# A nanobody against a bacterial HIT domain-containing protein

The target, a bacterial HIT domain-containing protein: MPMFVDTSPPGQCIFCRLVAGEIPAAKVYEDTLTIAFMDIGQVNPGHVLVATRRHAATLLDITPEEAAAVMQTAQRMAQAVRRAFDPPGITLLQANGREGDQTVFHFHMHVVPRHAQDGIALTWPRKEPGPAVLQAYADRLRTALRGDDSVTSGGG

The starting nanobody, numbered sequentially along its chain: EVQLVESGGGLVQPGGSLRLSCAASGFTISTRTMAWFRQAPGKEREGVSGIIIYYDITYYADSVKGRFTISSDNAKNTVYLQMNSLRPEDTAVYYCARAGDNYYDSLDDTGFYYWGKGTLVTVSS

Folding the sequences together gives this model.
């Protein structure tokens, strides 16, 4: 069952073209797996995007190696953002699927410098399901993990 | 308040030309993805053309490629659709739209959050 619909134009994904050097992005860093460049719609000064070089739509589509590389590049960007812009906070955001607010279906992570009252509201209505329900949720996830040979089962 | 106001629609003969305008207010277009969609009676709304304005990158539906040209004017905060070699099947209400993401690179309408009210283009002899 497909998890998310990839709405990227075939062969014309904007981030693929950016990786290929076809558009003039303000690039900050790149390696064999990742690329970092300034978001053209800056939320706050220093807002960086970190994308995989390979076209993969979501977190569910990248390899574990790519996931690790993106996080390492995002950390490098966050450290540079702190030194260059000295923001009081930094938020990392990565969206998957339309209901997760993904709009460009080429995997990317935002590194967003944050300031008080900057117009970003990261609120979520909290539920209090209790210990028995939490244990049931955990059991369901442990069951789902048994089929993944890239993850060492810890049992539980 | 984000507003998009289309103009320039009308009645035109096959082979004729029209230029549509989309005047934007409540935001500046310079870093946005903007697009034209159309909906003929009894049909689903379809993407016509889009532009990532910051990079001047344009896209076109196959049915209009070579005949229609999307463009923008940042000073006037306006997006245009030049429609040449018009055919009866181009008859539709044409809508201007702004994507939610500045990098949106598709004519799938689910990525467009702001819409004008439309302007009617009728191609008929």
């Amino acid at each position: 069952m497909p998890m998310f619909v990839d709405t990227s134009p075939p062969g014309q994904c904007i981030f693929c073209r950016l990786v290929a050097g076809e558009i003039p992005a303000a690039k900050v860093y790149e390696d064999t797996l990742t690329i970092a460049f300034m978001d053209i719609g800056q939320v706050n000064p220093g807002h960086v995007l970190v994308a995989t070089r390979r076209h993969a739509a979501t977190l569910l589509d990248i390899t574990p190696e790519e996931a690790a590389a993106v996080m390492q590049t995002a950390q490098r960007m966050a450290q540079a953002v702190r030194r260059a812009f000295d923001p009081p906070g930094i938020t990392l955001l990565q969206a998957n699927g339309r209901e997760g607010d993904q709009t460009v279906f080429h995997f990317h992570m935002h590194v967003v410098p944050r300031h008080a009252q900057d117009g970003i509201a990261l609120t979520w209505p909290r539920k209090e399901p209790g210990p028995a329900v939490l244990q049931a949720y955990a059991d369901r996830l442990r069951t789902a993990l048994r089929g993944d040979d890239s993850v060492t089962s810890g049992g539980g | 308040e984000v507003q998009l106001v289309e103009s320039g629609g009308g009645l035109v003969q096959p082979g004729g030309s029209l230029r549509l305008s989309c005047a934007a207010s409540g935001f500046t277009i310079s870093t946005r993805t903007m697009a034209w969609f159309r909906q003929a009676p009894g049909k689903e709304r379809e993407g016509v053309s889009g532009i990532i304005i910051y990079y001047d990158i344009t896209y076109y539906a196959d049915s209009v490629k070579g005949r229609f040209t999307i463009s923008s004017d940042n000073a006037k905060n306006t997006v245009y659709l030049q429609m040449n070699s018009l055919r009866p099947e181009d008859t539709a209400v044409y809508y201007c739209a702004r994507a939610g993401d500045n990098y949106y690179d598709s004519l799938d309408d689910t990525g467009f959050y702001y819409w004008g009210k439309g302007t009617l283009v009728t191609v008929s002899s």

Every structure and every change in binding described here was predicted, not measured.

## CDR3 and CDR2 around target Ile14 and Ile40

From what the model said, the binder edit p.Tyr103Gly likely diminished binding greatly. In CDR3, Tyr103 had nestled among target Ile14, Phe15, Asp39, Ile40 and Leu49, hydrogen-bonding to the backbone of Met38 and Ile40. The mutant could not be placed reliably, presumably because glycine left this largely hydrophobic pocket empty.

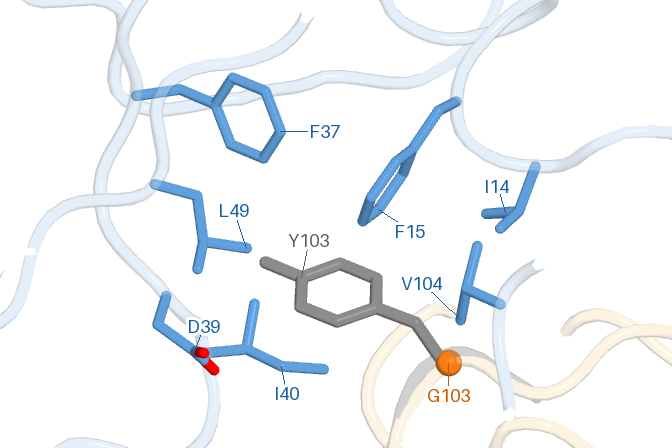
Here is p.Tyr103Gly near target Ile14, Phe15 and Ile40, with the old side chain gray, the new residue orange and the target blue. Here and below, any dashes link polar atoms that lie close in one sampled model; the discussion ignores those that don't recur across predictions.

The predicted binding verdict for p.Tyr103Lys was much worse, again without a dependable pose. Lysine is long, but it probably made a poor substitute for a flat ring, bringing a charge among the target's greasy side chains.

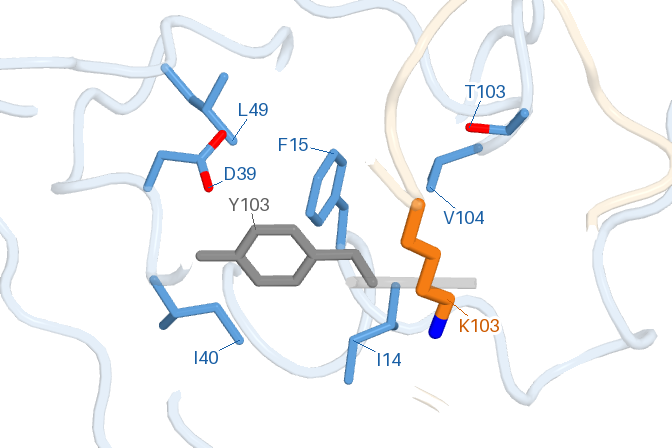
The p.Tyr103Lys mutant is laid onto the earlier pose, near target Ile14, Phe15 and Leu49.

Next door, it seemed that p.Asn102Leu left predicted affinity far lower. Asn102 had rested against target Ile40, so leucine might sound suitable, yet no trustworthy complex emerged. Perhaps the loop needed a backbone shape that leucine adopts less readily.

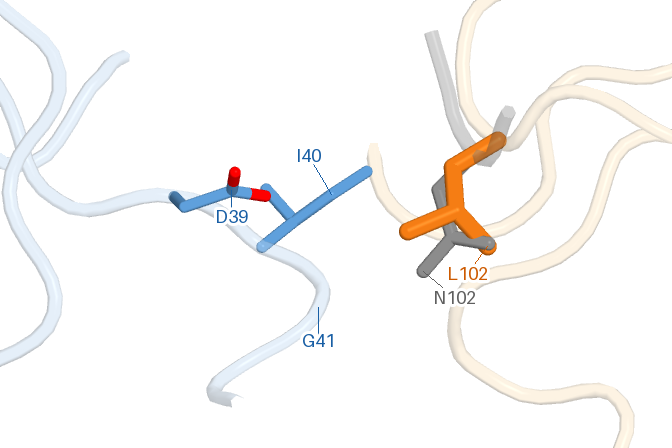
This view shows p.Asn102Leu beside target Asp39, Ile40 and Gly41.

In the model, p.Tyr54Leu/p.Tyr103Pro likely weakened binding severely, and the docking became uncertain. The mutant lost both the CDR2 ring against target Ile40 and the pocket-filling Tyr103. The earlier mutants suggested that the second loss could have sufficed, leaving the effect of Leu54 unknown.

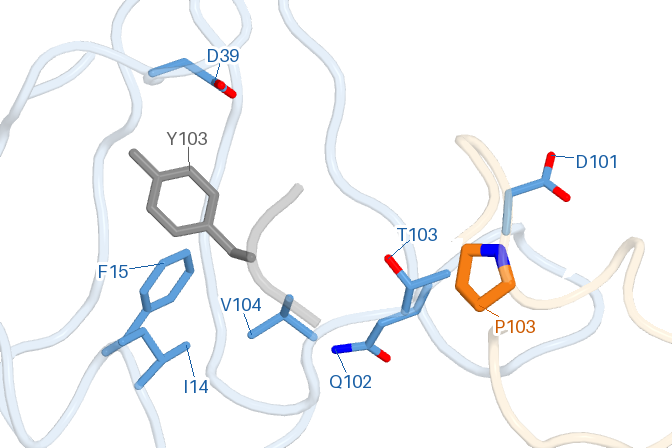
The p.Tyr103Pro edit is laid onto the earlier pose, near target Ile14, Phe15 and Asp39.

For p.Tyr55Arg, also in CDR2, the computed verdict was a steep decline. Tyr55 had covered target Ile23, Pro24 and Ile40, whereas the arginine mutant found no convincing pose. That nonpolar patch plausibly suited a ring better than a charged group.

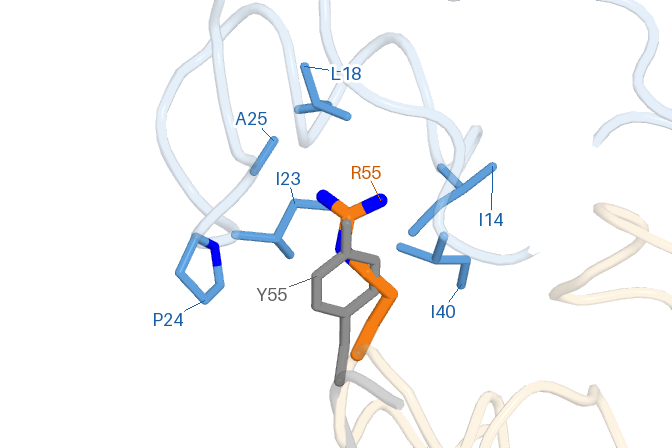
The p.Tyr55Arg mutant is laid onto the earlier pose, beside target Ile23, Pro24 and Ile40.

## CDR3 and the target loop around Thr103

It appeared that p.Asp101Pro left modelled affinity much lower. Binder Asp101 had touched and hydrogen-bonded to target Thr103. Proline lacks that polar side chain and constrains the backbone, and either might explain why the mutant had no reliable placement.

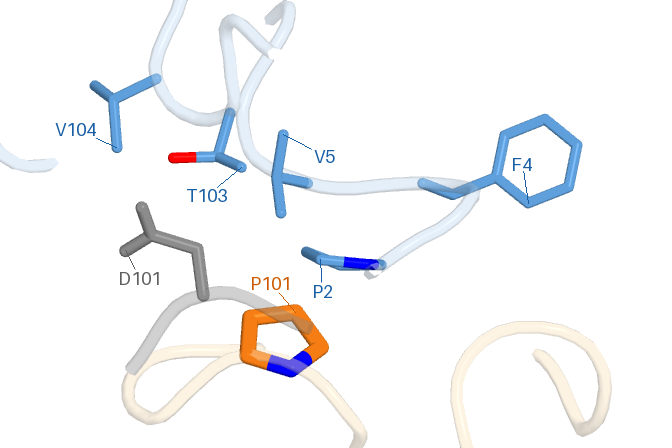
Here p.Asp101Pro appears with target residues including Thr103 and Val104.

According to the model, p.Thr110Tyr likely enhanced binding. Thr110 in CDR3 had only grazed target Arg98. Tyrosine lay against target Arg98, Gln102 and Thr103 and hydrogen-bonded to the backbone of Arg98 and Gln102, apparently spanning a gap too wide for threonine. This mutant became the template for the next edits.

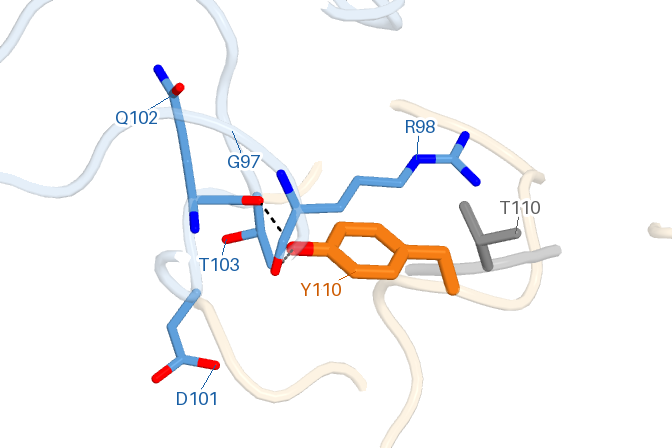
This close-up shows p.Thr110Tyr with target Arg98, Gln102 and Thr103.

The predicted verdict on p.Tyr54Phe/p.Tyr110Thr was far worse than the template. Phe54 still met target Ile40, but Thr110 offered only a hydrogen bond to target Arg98 in place of tyrosine's broad contact. The reversion probably hurt, although the missing hydroxyl at binder position 54 may also have mattered.

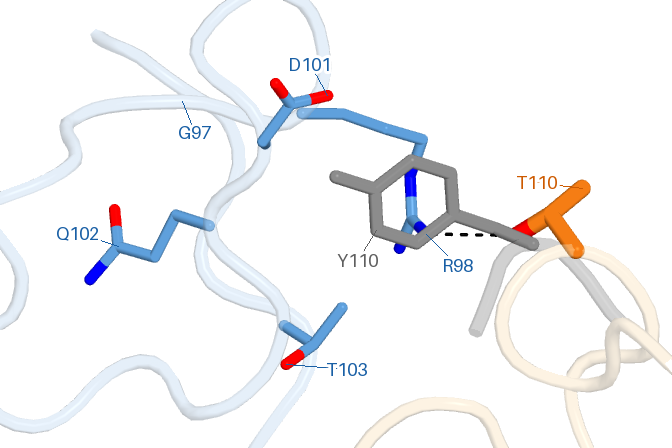
The p.Tyr110Thr edit is shown near target Arg98, Gln102 and Thr103.

It seemed that p.Gly100Lys left predicted affinity higher. This CDR3 glycine had made no lasting contact, while lysine leaned on target Thr103, presumably through its hydrocarbon stem. Binder Tyr103 lost touch with target Asp39, but the mutant became the template, carrying Lys100 and Tyr110.

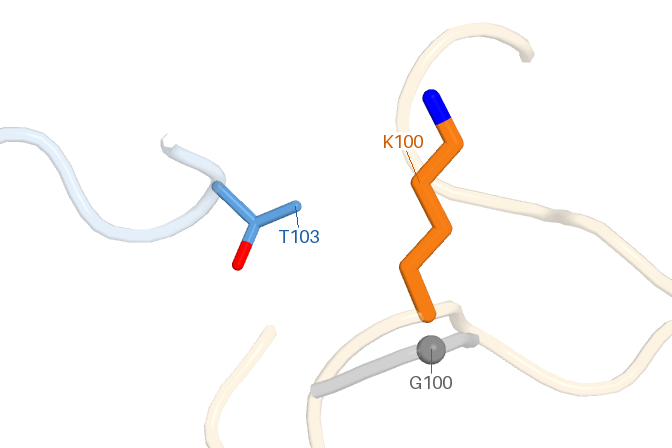
Here p.Gly100Lys sits beside target Thr103.

## CDR1 beside target Ile40

From what the model said, p.Thr31Val likely had no real effect on binding. Swapping a hydroxyl for a methyl kept the CDR1 contact with target Ile40 and added Gly41. The similar shapes seemed interchangeable here, and the template kept threonine.

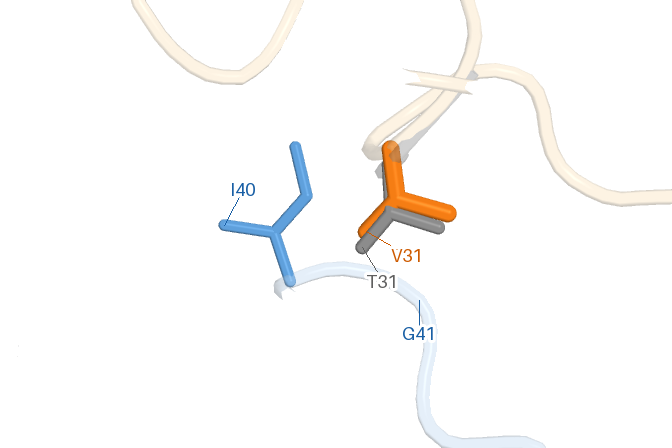
This view shows p.Thr31Val next to target Ile40 and Gly41.

## The aromatic residues around the central pocket

The computed verdict for p.Tyr110Lys was that binding worsened. Lysine still lay along target Arg98, but lost the contact with target Thr103 and the backbone hydrogen bonds. A flexible chain apparently could not do the ring's job, and a positive charge beside arginine was unlikely to help.

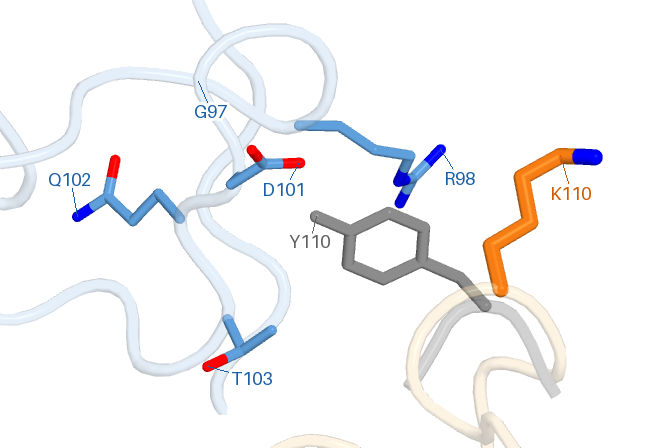
Here p.Tyr110Lys is drawn with target Arg98, Gln102 and Thr103.

It appeared that p.Tyr55Leu/p.Tyr110Asp left modelled affinity lower. Asp110 formed a salt bridge with target Arg98 but gave up tyrosine's backbone hydrogen bonds. Leu55 kept target Ile40 while losing Ile23 and Pro24, including a hydrogen bond that Tyr55 made to the Pro24 backbone in this template. The new charge pair evidently did not repay the combined losses.

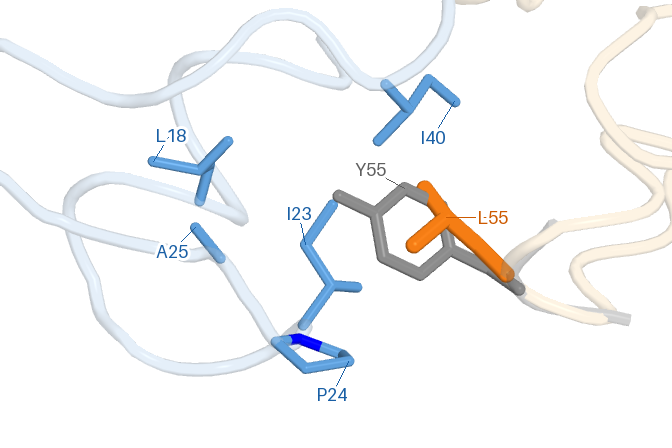
The p.Tyr55Leu edit is shown beside target Ile23, Pro24 and Ile40.

In the model, p.Tyr104Trp in CDR3 likely diminished binding. Both rings rested on target Thr103, but in the mutant binder Tyr110 lost that residue and binder Thr31 lost target Ile40. The bulkier ring may have nudged the loops without gaining a new partner.

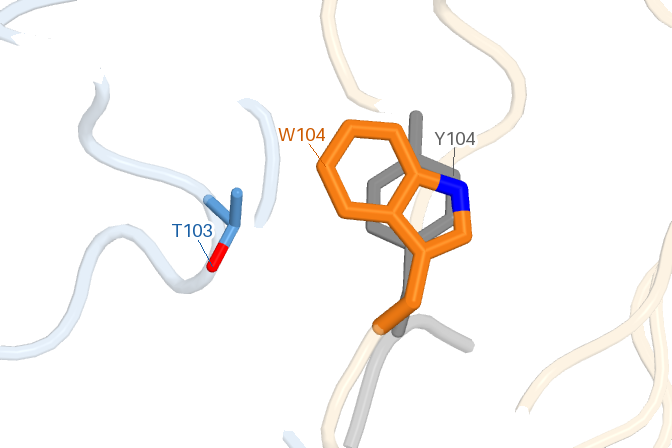
This close-up shows p.Tyr104Trp against target Thr103.

For p.Tyr54Arg/p.Tyr104His, the predicted verdict was a large loss. His104 stayed on target Thr103 and added a hydrogen bond to its backbone. Arg54, however, hardly reached target Ile40, and binder Thr31 lost it too. Uncovering that hydrophobic side chain was a plausible cause, though neither edit was tested alone.

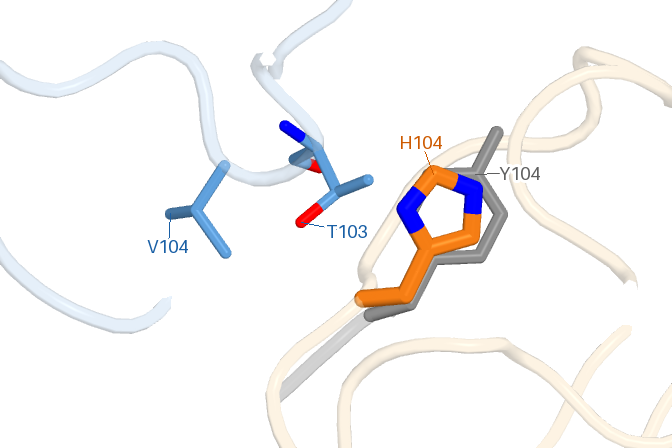
The p.Tyr104His edit appears with target Thr103 and Val104.

## The edges of CDR3 and CDR2

It seemed that p.Asn102Gly/p.Asp105Gln left computed affinity higher. Gly102 merely brushed target Ile40, but may have let CDR3 bend more easily. Gln105 kept aspartate's contact and backbone hydrogen bond with target Ile14, added a bond to the Gln12 backbone and touched Cys13. Binder Tyr55 also gained target Ile14, while Ile57 and Tyr110 lost some packing. The credit could not be divided, and both edits entered the template.

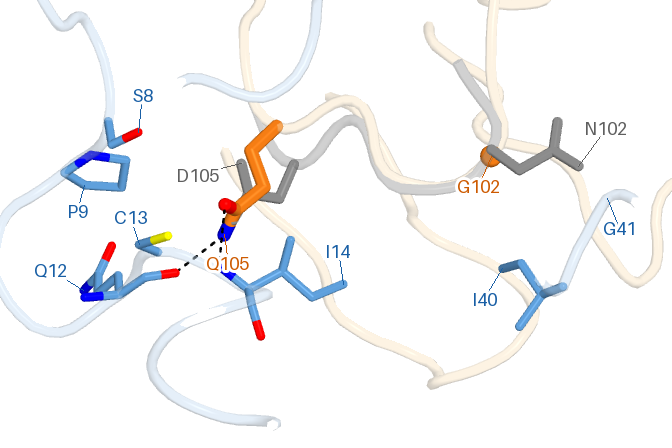
Here p.Asn102Gly/p.Asp105Gln is shown with target Gln12, Cys13, Ile14 and Ile40.

According to the model, p.Tyr55Glu/p.Ile57His likely reduced binding sharply. In CDR2, Ile57 had only skimmed the target, whereas His57 met target Ile14 and Arg17 and hydrogen-bonded to the latter. But Glu55 lost target Pro24 and Ile40, along with the backbone hydrogen bond. As with Arg55, a charge on this nonpolar patch was the likelier problem, although the pairing left that unproven.

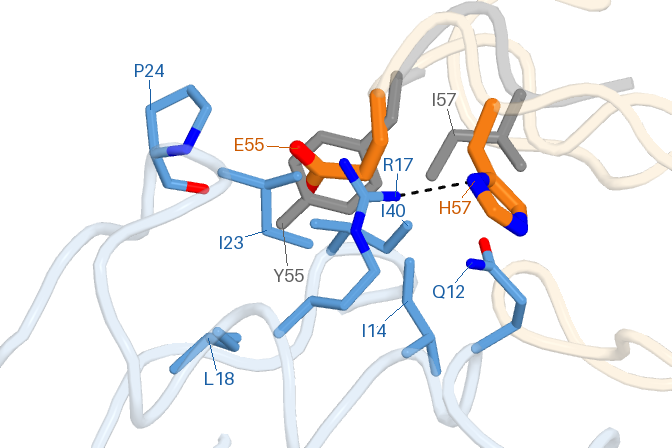
This view shows p.Tyr55Glu/p.Ile57His near target Ile14, Arg17, Ile23 and Pro24.

The predicted verdict on p.Lys100Arg/p.Gln105Glu was that binding held about steady. Arg100 kept target Thr103 and formed a salt bridge with the target's Asp101. Glu105 paired with target Arg17 but surrendered glutamine's contacts along target Gln12 to Ile14. Gains and losses may have cancelled, and the template stayed as it was.

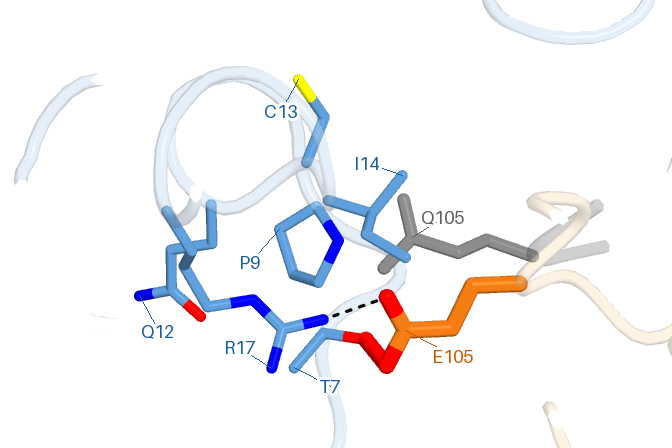
The p.Gln105Glu edit is drawn with target Gln12, Ile14 and Arg17.

It appeared that p.Gly102Asp left modelled affinity lower. Aspartate restored packing against target Ile40 but brought its negative charge close to target Asp39, and binder Asp101 lost its hydrogen bond to target Thr103. Repulsion probably outweighed the added contact.

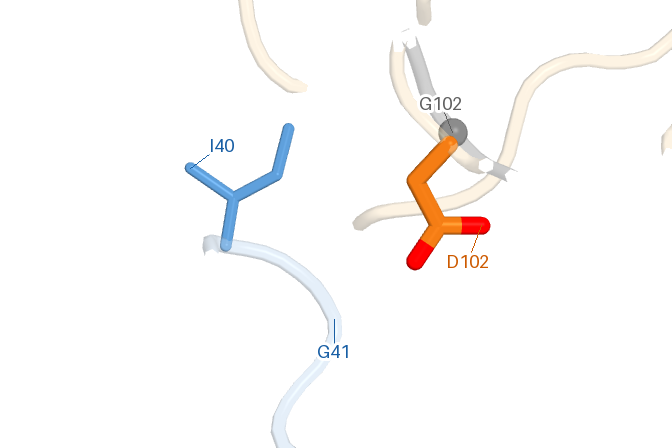
Here p.Gly102Asp sits near target Ile40 and Gly41.

## The whole interface

The best design carried p.Gly100Lys/p.Asn102Gly/p.Asp105Gln/p.Thr110Tyr, all in CDR3. It was predicted to bind far better than the starting nanobody, with a confidently modelled interface.

Its sequence was: EVQLVESGGGLVQPGGSLRLSCAASGFTISTRTMAWFRQAPGKEREGVSGIIIYYDITYYADSVKGRFTISSDNAKNTVYLQMNSLRPEDTAVYYCARAKDGYYQSLDDYGFYYWGKGTLVTVSS

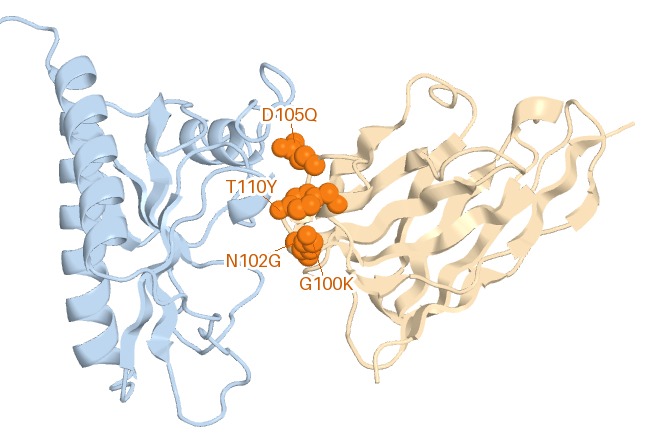
The final complex shows the target in pale blue and the binder in pale orange, with side chains that differ from the start as orange spheres.

So what did this target want? The predictions favored tyrosines on its nonpolar surfaces, especially where they could also hydrogen-bond to its backbone. Binder Tyr103 filled the pocket of target Ile14, Phe15, Ile40 and Leu49, Tyr55 covered the patch around target Ile23 and Pro24, and Tyr110 reached target Arg98 and Gln102. Binder Tyr54 and Ile52 added cover for target Ile40 and Ile14, respectively, though Tyr54 was never edited alone and Ile52 not at all.

Around target Thr103, the predictions favored a long side chain at binder position 100, a hydrogen-bonding aspartate at 101 and tyrosine over tryptophan at 104. Gly102 and Gln105 were favored as a pair, while position 31 accepted threonine or valine.

The predictions argued against removing the ring at binder position 103, putting charges at 55 or lysine at 110, and using proline at 101 or leucine or aspartate at 102. No mutant that gained a salt bridge came out ahead, so the safer course in these models was to preserve close packing and hydrogen bonds to the target's backbone.